Target: the DNA-binding domain of 6-O-methylguanine DNA methyltransferase from Corynebacterium, MSSPELADRVLAIVARIPRGQVMTYGEVGAEAGCGPRQVGRIMRECGSEVAWWRVVRADGSSALAERARPHWLADGLPMRGERVDLRSLGPESPE
Starting binder, a nanobody numbered sequentially from its first residue: QVQLVESGGGLVQAGGSLRLSCAVSGRVSAGSAYGWFRQAPGKEREFVATITRIAGKTLYADSVKGRFTISRDTAKNMVFLQMNSLKIEDTALYYCAVSRRGDFGSEFNPNDYAYWGQGTQVTVSS
No binding measurement stands behind anything below: the structures and the verdicts on binding are all computed predictions.

The starting design is the first current lead, and the model finds no reliable placement for it on the target. Three edits go in together: arginine 27 to leucine and glycine 31 to tyrosine, both in CDR1, and arginine 100 to tyrosine in CDR3. No contacts can be assigned to the old residues. Does the trio help?

Result: This design is predicted to bind more weakly, so the starting design remains the current lead. The new side chains have no dependable placement either. With no trusted contacts before or after, the structures cannot explain the drop or divide it among the edits.

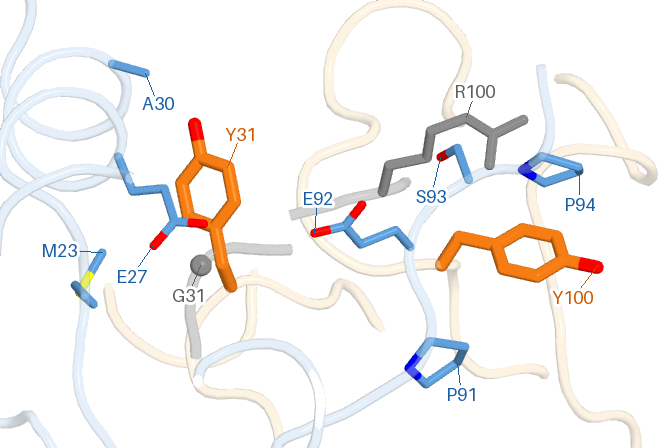
Glycine 31 to tyrosine and arginine 100 to tyrosine, with old side chains in gray, new ones in orange and target residues, including Met23, Glu27 and Pro91, in blue. Dashes in these pictures mark polar contacts in a single prediction; the description keeps to bonds found in a majority of the models.

The next design changes CDR2 and CDR3 of the starting design: isoleucine 54 to leucine, lysine 57 to arginine, and phenylalanine 104 to tryptophan. Again, the old residues have no contacts that can be relied on. What does the model make of the combination?

Result: It is predicted to boost binding by a large margin, and it becomes the current lead. A defined interface now appears. Leu54 lies against the target's Arg16, Met23 and Glu31, while its backbone hydrogen-bonds to Arg16 and Glu31. The Arg57 side chain hydrogen-bonds to the backbone of Ala30 and rests on Gly33, and Trp104 sits against Glu27. The three edits arrive together, so their shares of the gain are unknown.

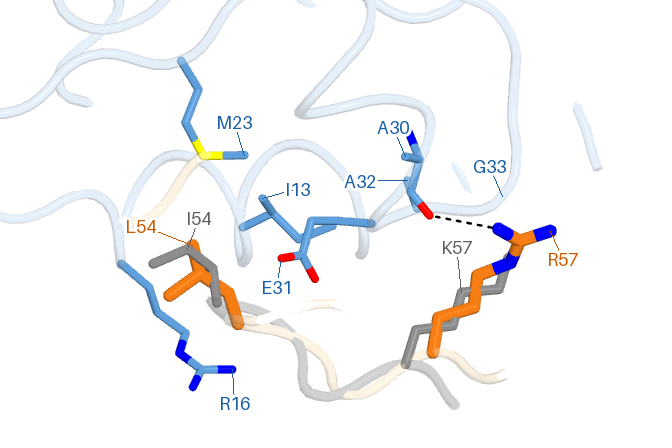
Isoleucine 54 to leucine and lysine 57 to arginine, shown with target residues including Arg16, Met23, Ala30, Glu31 and Gly33.

Now a single CDR1 edit: serine 32 to valine. In the current lead, Ser32 makes only a slight contact with the target's Pro91. Is a nonpolar side chain of similar size an advantage here?

Result: The edit is computed to be favorable, and the valine design becomes the current lead. The listed contacts do not account for this. Val32 has only a light touch on Glu31, and Ala55 of the binder loses its packing against that same residue. Valine's nonpolar character may suit the spot, but that is only an inference.

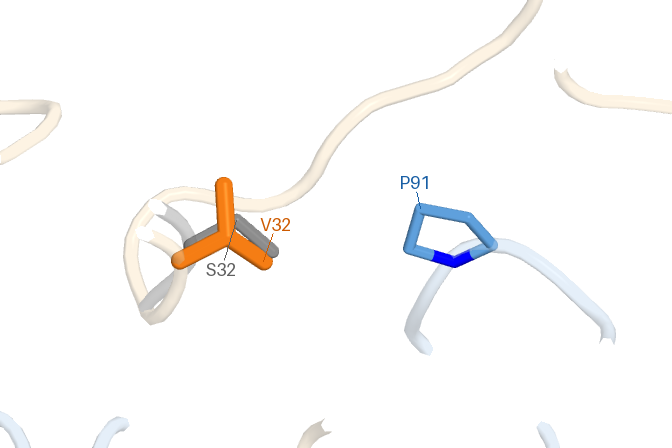
Serine 32 to valine, shown with the target's Pro91.

Three small residues change at once: serine 29 to glycine and glycine 31 to valine in CDR1, and alanine 55 to valine in CDR2. Ser29 lightly touches the target's Gln21, Gly90 and Pro91; Gly31 lies near Met23 and Glu27; Ala55 hydrogen-bonds through its backbone to Glu31. Which way does the prediction go?

Result: The design is strongly disfavored by the calculation and is not carried forward. Gly29 keeps only a faint contact with Pro91, and Val31 has no steady partner. Val55 retains the backbone hydrogen bond and adds packing on Glu31. The whole pose shifts, though, costing the backbone hydrogen bond from the binder's Ala30 to Gln21 and the packing of Trp104 on Glu27. Added bulk in a close-fitting region may contribute, but no single edit can be blamed.

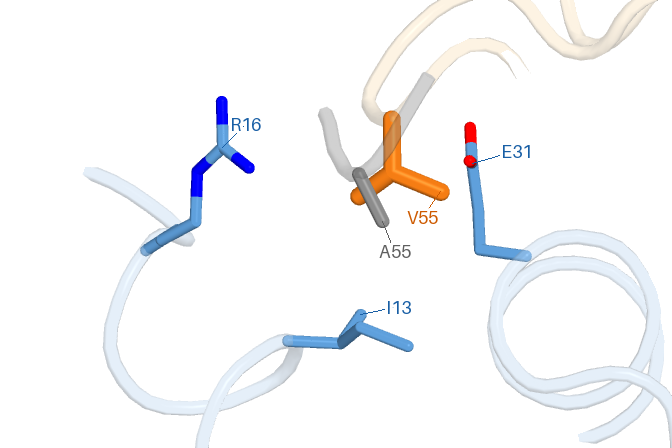
Alanine 55 to valine, shown with the target's Ile13, Arg16 and Glu31.

Leu54 in CDR2 rests on the target's Arg16, Met23 and Glu31, and its backbone hydrogen-bonds to Arg16 and Glu31. The edit is leucine 54 to histidine. Can a polar ring take over?

Result: By the model, this design is much less likely to bind, and the current lead stands. His54 has no reliable placement, so no replacement contacts can be described. A likely reason is that histidine is more polar than leucine and a poorer match for a spot that includes the nonpolar Met23.

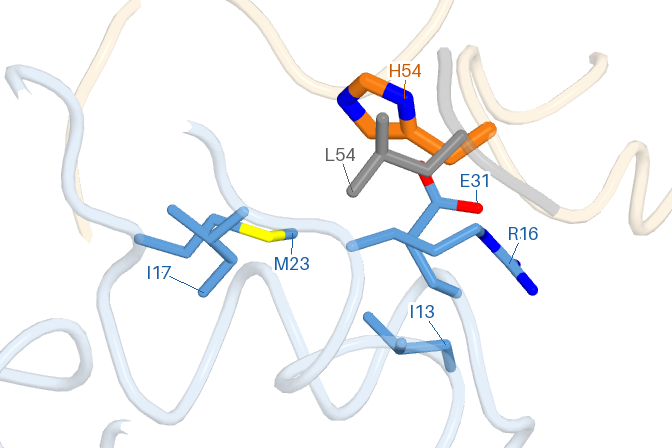
Leucine 54 to histidine, shown with target residues including Arg16, Met23 and Glu31.

In CDR1, Ser29 lightly touches the target's Gln21, Gly90 and Pro91. The edit is serine 29 to aspartate, which adds a negative charge. How does the target receive it?

Result: The edit is predicted to diminish binding sharply, and the lead is unchanged. The model no longer places the loop with any certainty. The target carries acidic residues close by, Glu92 among them, so repulsion between like charges is a plausible cause.

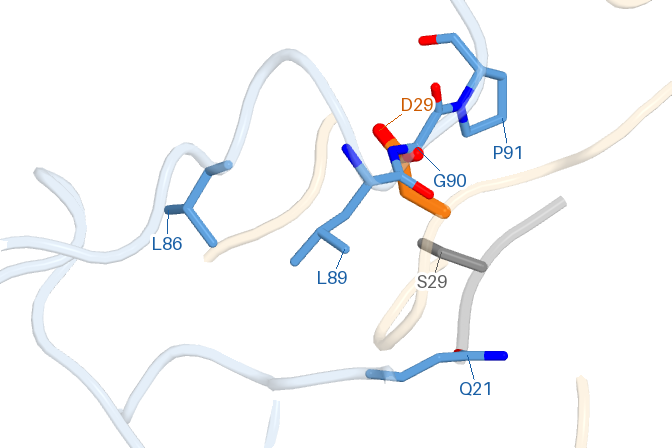
Serine 29 to aspartate, laid onto the earlier design's pose, with target residues including Gln21, Gly90 and Pro91.

Ala55 in CDR2 offers little side chain; its recorded contact is a backbone hydrogen bond to the target's Glu31. The edit is alanine 55 to leucine. Does a larger nonpolar group earn its place?

Result: The leucine design is predicted to bind more weakly and is dropped. Leu55 does gain packing on Ile13 and Arg16, and the backbone hydrogen bond to Glu31 survives. However, the binder's Thr52 loses its packing on the target's Ala30. The larger side chain may disturb its neighbors by more than its own contacts repay.

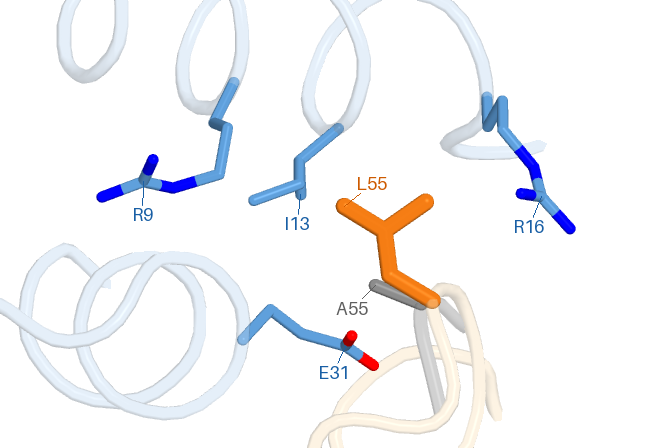
Alanine 55 to leucine, shown with target residues including Ile13, Arg16 and Glu31.

Back at position 29, where serine only grazes Gln21, Gly90 and Pro91, the edit is serine 29 to leucine. Will a bigger, nonpolar side chain do well beside the target's proline?

Result: The calculation finds this edit very unfavorable, and the current lead is kept. Leu29 packs against Gln21, Leu89, Gly90 and Pro91, which is more contact than serine makes. The contacts therefore do not explain the loss; leucine's size may strain a tight fit.

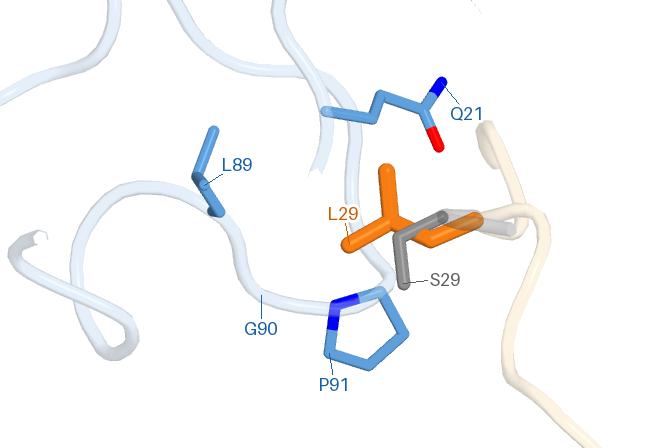
Serine 29 to leucine, shown with the target's Gln21, Leu89, Gly90 and Pro91.

Arg101 in CDR3 forms a salt bridge with the target's Glu27, packs on it, and uses its side chain to hydrogen-bond to the backbone of Val22. The edit is arginine 101 to threonine. How much depends on that arginine?

Result: The design is less likely to bind, by the model, and goes no further. Thr101 only brushes Glu27, Leu86, Gly90 and Pro91. Ala55 picks up packing on Glu31, which does not make up the difference. Threonine is shorter and uncharged, so it cannot replace the salt bridge.

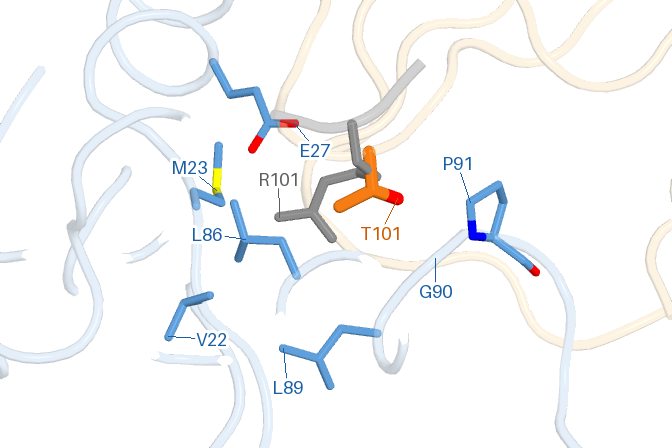
Arginine 101 to threonine, shown with target residues including Val22, Glu27, Gly90 and Pro91.

Three edits come together: alanine 30 to threonine in CDR1, with glycine 102 to arginine and aspartate 103 to glutamate in CDR3. Ala30 hydrogen-bonds through its backbone to the target's Gln21 and packs on Met23. Gly102 makes a backbone hydrogen bond to Glu27, and Asp103 slightly touches Ala58. Is the set an improvement?

Result: It is disfavored by the calculation, and the current lead holds its place. Thr30 keeps the old contacts and adds a side-chain hydrogen bond to Gln21, and Glu103 packs on Ala58. Meanwhile the backbone hydrogen bond of residue 102 moves from Glu27 to Thr24, and Trp104 loses its packing on Glu27 and Ala30. Larger side chains may have disturbed the CDR3 fit, but the edits are not separated.

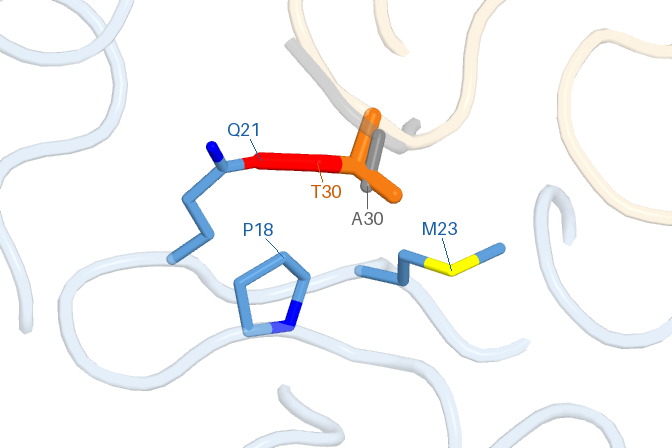
Alanine 30 to threonine, shown with the target's Pro18, Gln21 and Met23.

Position 55 returns, with alanine's backbone hydrogen-bonded to the target's Glu31. This time the edit is alanine 55 to asparagine. Does a polar side chain fare well here?

Result: Asparagine is computed to be unfavorable, and alanine stays in the lead. Asn55 keeps the backbone hydrogen bond, gains a side-chain hydrogen bond to Arg16 and packs on Glu31. On contacts alone it looks richer, so they do not explain the result. The extra size may be unwelcome.

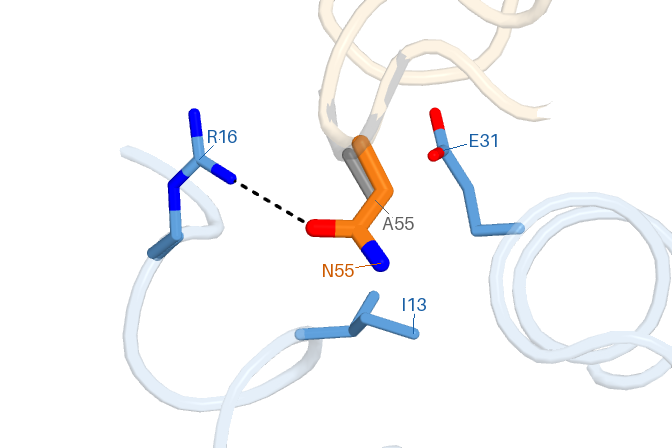
Alanine 55 to asparagine, shown with the target's Ile13, Arg16 and Glu31.

Three CDR3 edits follow: tryptophan 104 to alanine, glycine 105 to aspartate, and glutamate 107 to arginine. Trp104 packs on the target's Glu27 and Ala30, Gly105 has no steady contact, and Glu107 lightly touches Ala30. What happens when a large aromatic group goes and charges change?

Result: The design is predicted to bind more tightly, and it becomes the current lead. Ala104 and Asp105 have no steady contact, while Arg107 lightly touches Glu27 and Ala30. Nearby, the binder's Asp103 gains side-chain hydrogen bonds to Thr24 and to the backbone of Gly26. A positive charge near Glu27 is plausibly better than a negative one, though the gain belongs to the set.

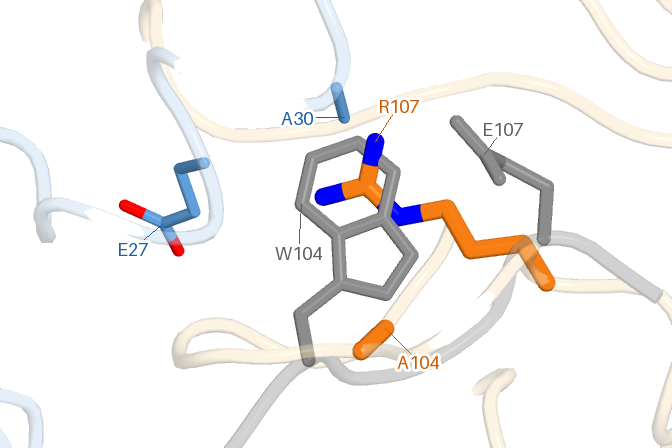
Tryptophan 104 to alanine and glutamate 107 to arginine, shown with the target's Glu27 and Ala30.

Thr52 in CDR2 packs on the target's Ala30 and Glu31 and also hydrogen-bonds to Glu31. The edit is threonine 52 to asparagine. Is another polar, uncharged residue an adequate stand-in?

Result: The edit is predicted to weaken binding greatly, and the lead does not change. Asn52 cannot be placed with confidence. Threonine combines a methyl group with a hydroxyl; asparagine lacks the methyl, which may matter beside Ala30.

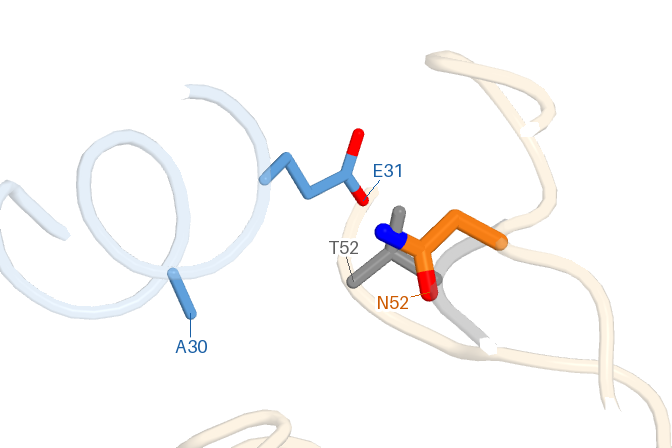
Threonine 52 to asparagine, shown with the target's Ala30 and Glu31.

Val98, at the start of CDR3, lightly touches the target's Pro91. The edit is valine 98 to alanine. Does trimming this side chain matter?

Result: The model favors the current lead over this design, which is predicted to bind less well. Ala98 has no steady contact with the target. The smaller side chain probably gives up nonpolar contact with Pro91, though the original touch was slight.

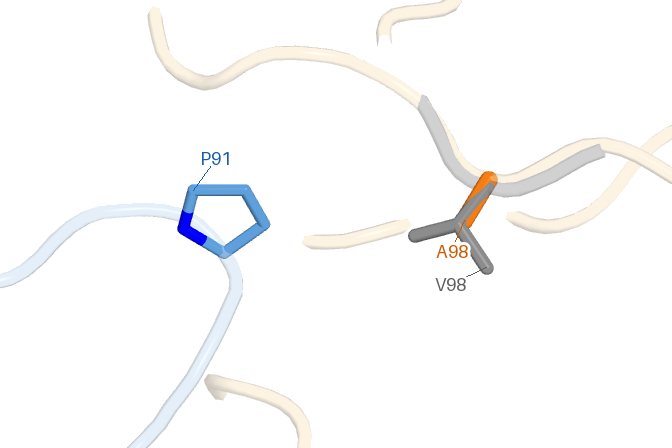
Valine 98 to alanine, shown with the target's Pro91.

Arg101 now bridges to Glu27, hydrogen-bonds through its side chain to the backbone of Val22, and packs on Gly90 and Pro91. The edit is arginine 101 to leucine. Can a nonpolar side chain hold this position?

Result: Binding is predicted to diminish severely, and arginine is retained. Leu101 packs on Leu89 and Gly90, but the salt bridge and the hydrogen bond are gone. An uncharged side chain leaves Glu27 without its partner, which is the likely reason.

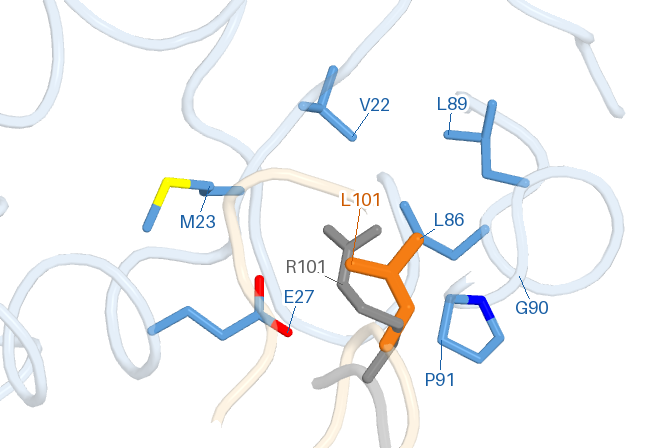
Arginine 101 to leucine, shown with target residues including Val22, Glu27, Leu89 and Gly90.

Gly31 in CDR1 comes only lightly into contact with the target's Met23 and Glu27. The edit is glycine 31 to histidine. Does filling the space help?

Result: The histidine is strongly disfavored by the calculation and is not adopted. His31 packs on both Met23 and Glu27, yet the neighboring Ala30 of the binder loses its own packing on Met23. The ring is probably too large for a place where glycine fits.

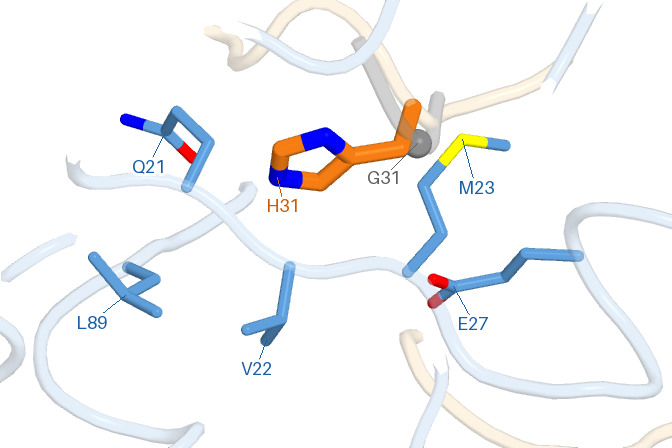
Glycine 31 to histidine, shown with target residues including Met23 and Glu27.

Three CDR1 edits are made at once: valine 28 to methionine, serine 29 to aspartate, and glycine 31 to tyrosine. Val28 lightly touches the target's Pro91, Glu92 and Ser93; Ser29 now shares a backbone-to-backbone hydrogen bond with Pro91; Gly31 lies near Met23 and Glu27. How does the remodeled loop perform?

Result: It is much less likely to bind, by the model, and the current lead continues. None of the new residues has a dependable placement. The added negative charge and the bulky ring are both plausible burdens, in line with the single edits to aspartate 29 and histidine 31, but this design does not separate them.

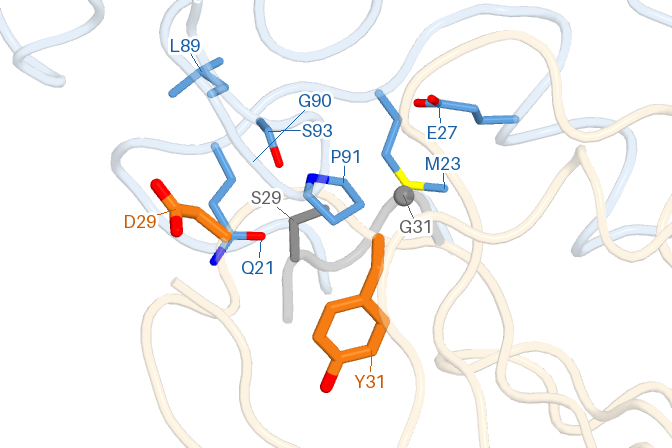
Serine 29 to aspartate and glycine 31 to tyrosine, shown with target residues including Gln21, Met23, Glu27 and Pro91.

The next set is serine 29 to threonine, alanine 55 to isoleucine, and arginine 100 to asparagine. Ser29 has its backbone hydrogen bond with the target's Pro91, Ala55 packs on Glu31 and hydrogen-bonds to it through its backbone, and Arg100 has no steady contact. Are these milder edits tolerated?

Result: The set is computed to be unfavorable, and the lead is unaltered. Thr29 packs on Gln21 but loses the hydrogen bond with Pro91. Ile55 adds packing on Ile13, and Asn100 lightly touches Glu27. Elsewhere, Arg101 gains a hydrogen bond to the backbone of Gly90 and Asp105 packs on the target's Pro36. The lost hydrogen bond may count against the design, but the edits cannot be ranked.

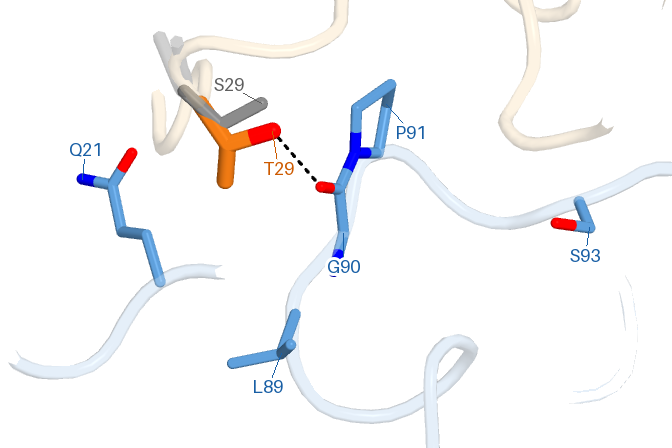
Serine 29 to threonine, shown with target residues including Gln21, Gly90 and Pro91.

Three edits span the CDRs: arginine 27 to proline, threonine 52 to valine, and arginine 101 to asparagine. Arg27 shares a backbone-to-backbone hydrogen bond with the target's Ser93 and packs on Glu95. Thr52 packs on Ala30 and Glu31 and hydrogen-bonds to Glu31. Arg101 has its salt bridge with Glu27, its hydrogen bond to the Val22 backbone, and packing on Gly90 and Pro91. What becomes of the interface?

Result: The design is predicted to bind far more weakly, and the current lead survives. The new residues have no reliable placement. Two positive charges near target acids disappear, a likely handicap, but the separate costs are unknown.

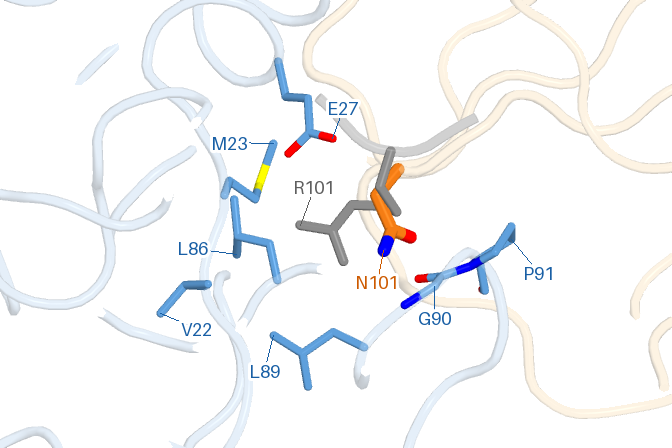
Arginine 101 to asparagine, laid onto the earlier design's pose, with target residues including Val22, Glu27, Gly90 and Pro91.

The overall best is the design that brought in Ala104, Asp105 and Arg107, on top of Leu54, Arg57 and Val32. It is predicted to bind far better than the starting design, with a confidently modelled interface: QVQLVESGGGLVQAGGSLRLSCAVSGRVSAGVAYGWFRQAPGKEREFVATITRLAGRTLYADSVKGRFTISRDTAKNMVFLQMNSLKIEDTALYYCAVSRRGDADSRFNPNDYAYWGQGTQVTVSS

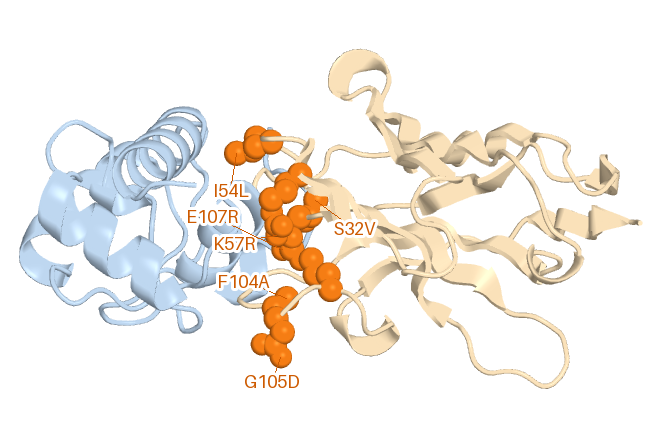
The whole final complex, with the target in pale blue, the binder in pale orange, and the side chains that differ from the start as orange spheres.

What this target wants, as far as the predictions show, is a binder that answers its acidic residues and fits closely around its small ones. Position 101 favors arginine, which pairs with Glu27 and reaches the Val22 backbone; threonine and leucine each fare worse alone. Position 52 favors threonine beside Ala30 and Glu31, with asparagine a poor substitute and valine untested by itself. Position 54 favors leucine over histidine, against Arg16 and Glu31. Arg57, hydrogen-bonded to the Ala30 backbone, and Asp103, hydrogen-bonded to Thr24 and the Gly26 backbone, also belong to the final interface, though their individual worth is not isolated.

Small residues are favored at several places. Position 55 does best with alanine: leucine and asparagine both lose ground despite added contacts. Position 31 favors glycine over histidine, and position 29 favors serine over aspartate or leucine. Near Pro91, valine is preferred to serine at 32 and to alanine at 98. At 104, alanine replaces tryptophan in the best design, but that change came with two others.

The predictions therefore advise against negative charge at position 29, against uncharged replacements for Arg101, and against bulk at 29, 31 and 55. They also carry a broader caution: more contacts do not guarantee stronger predicted binding, because a new side chain can touch more of the target and still upset the fit around it.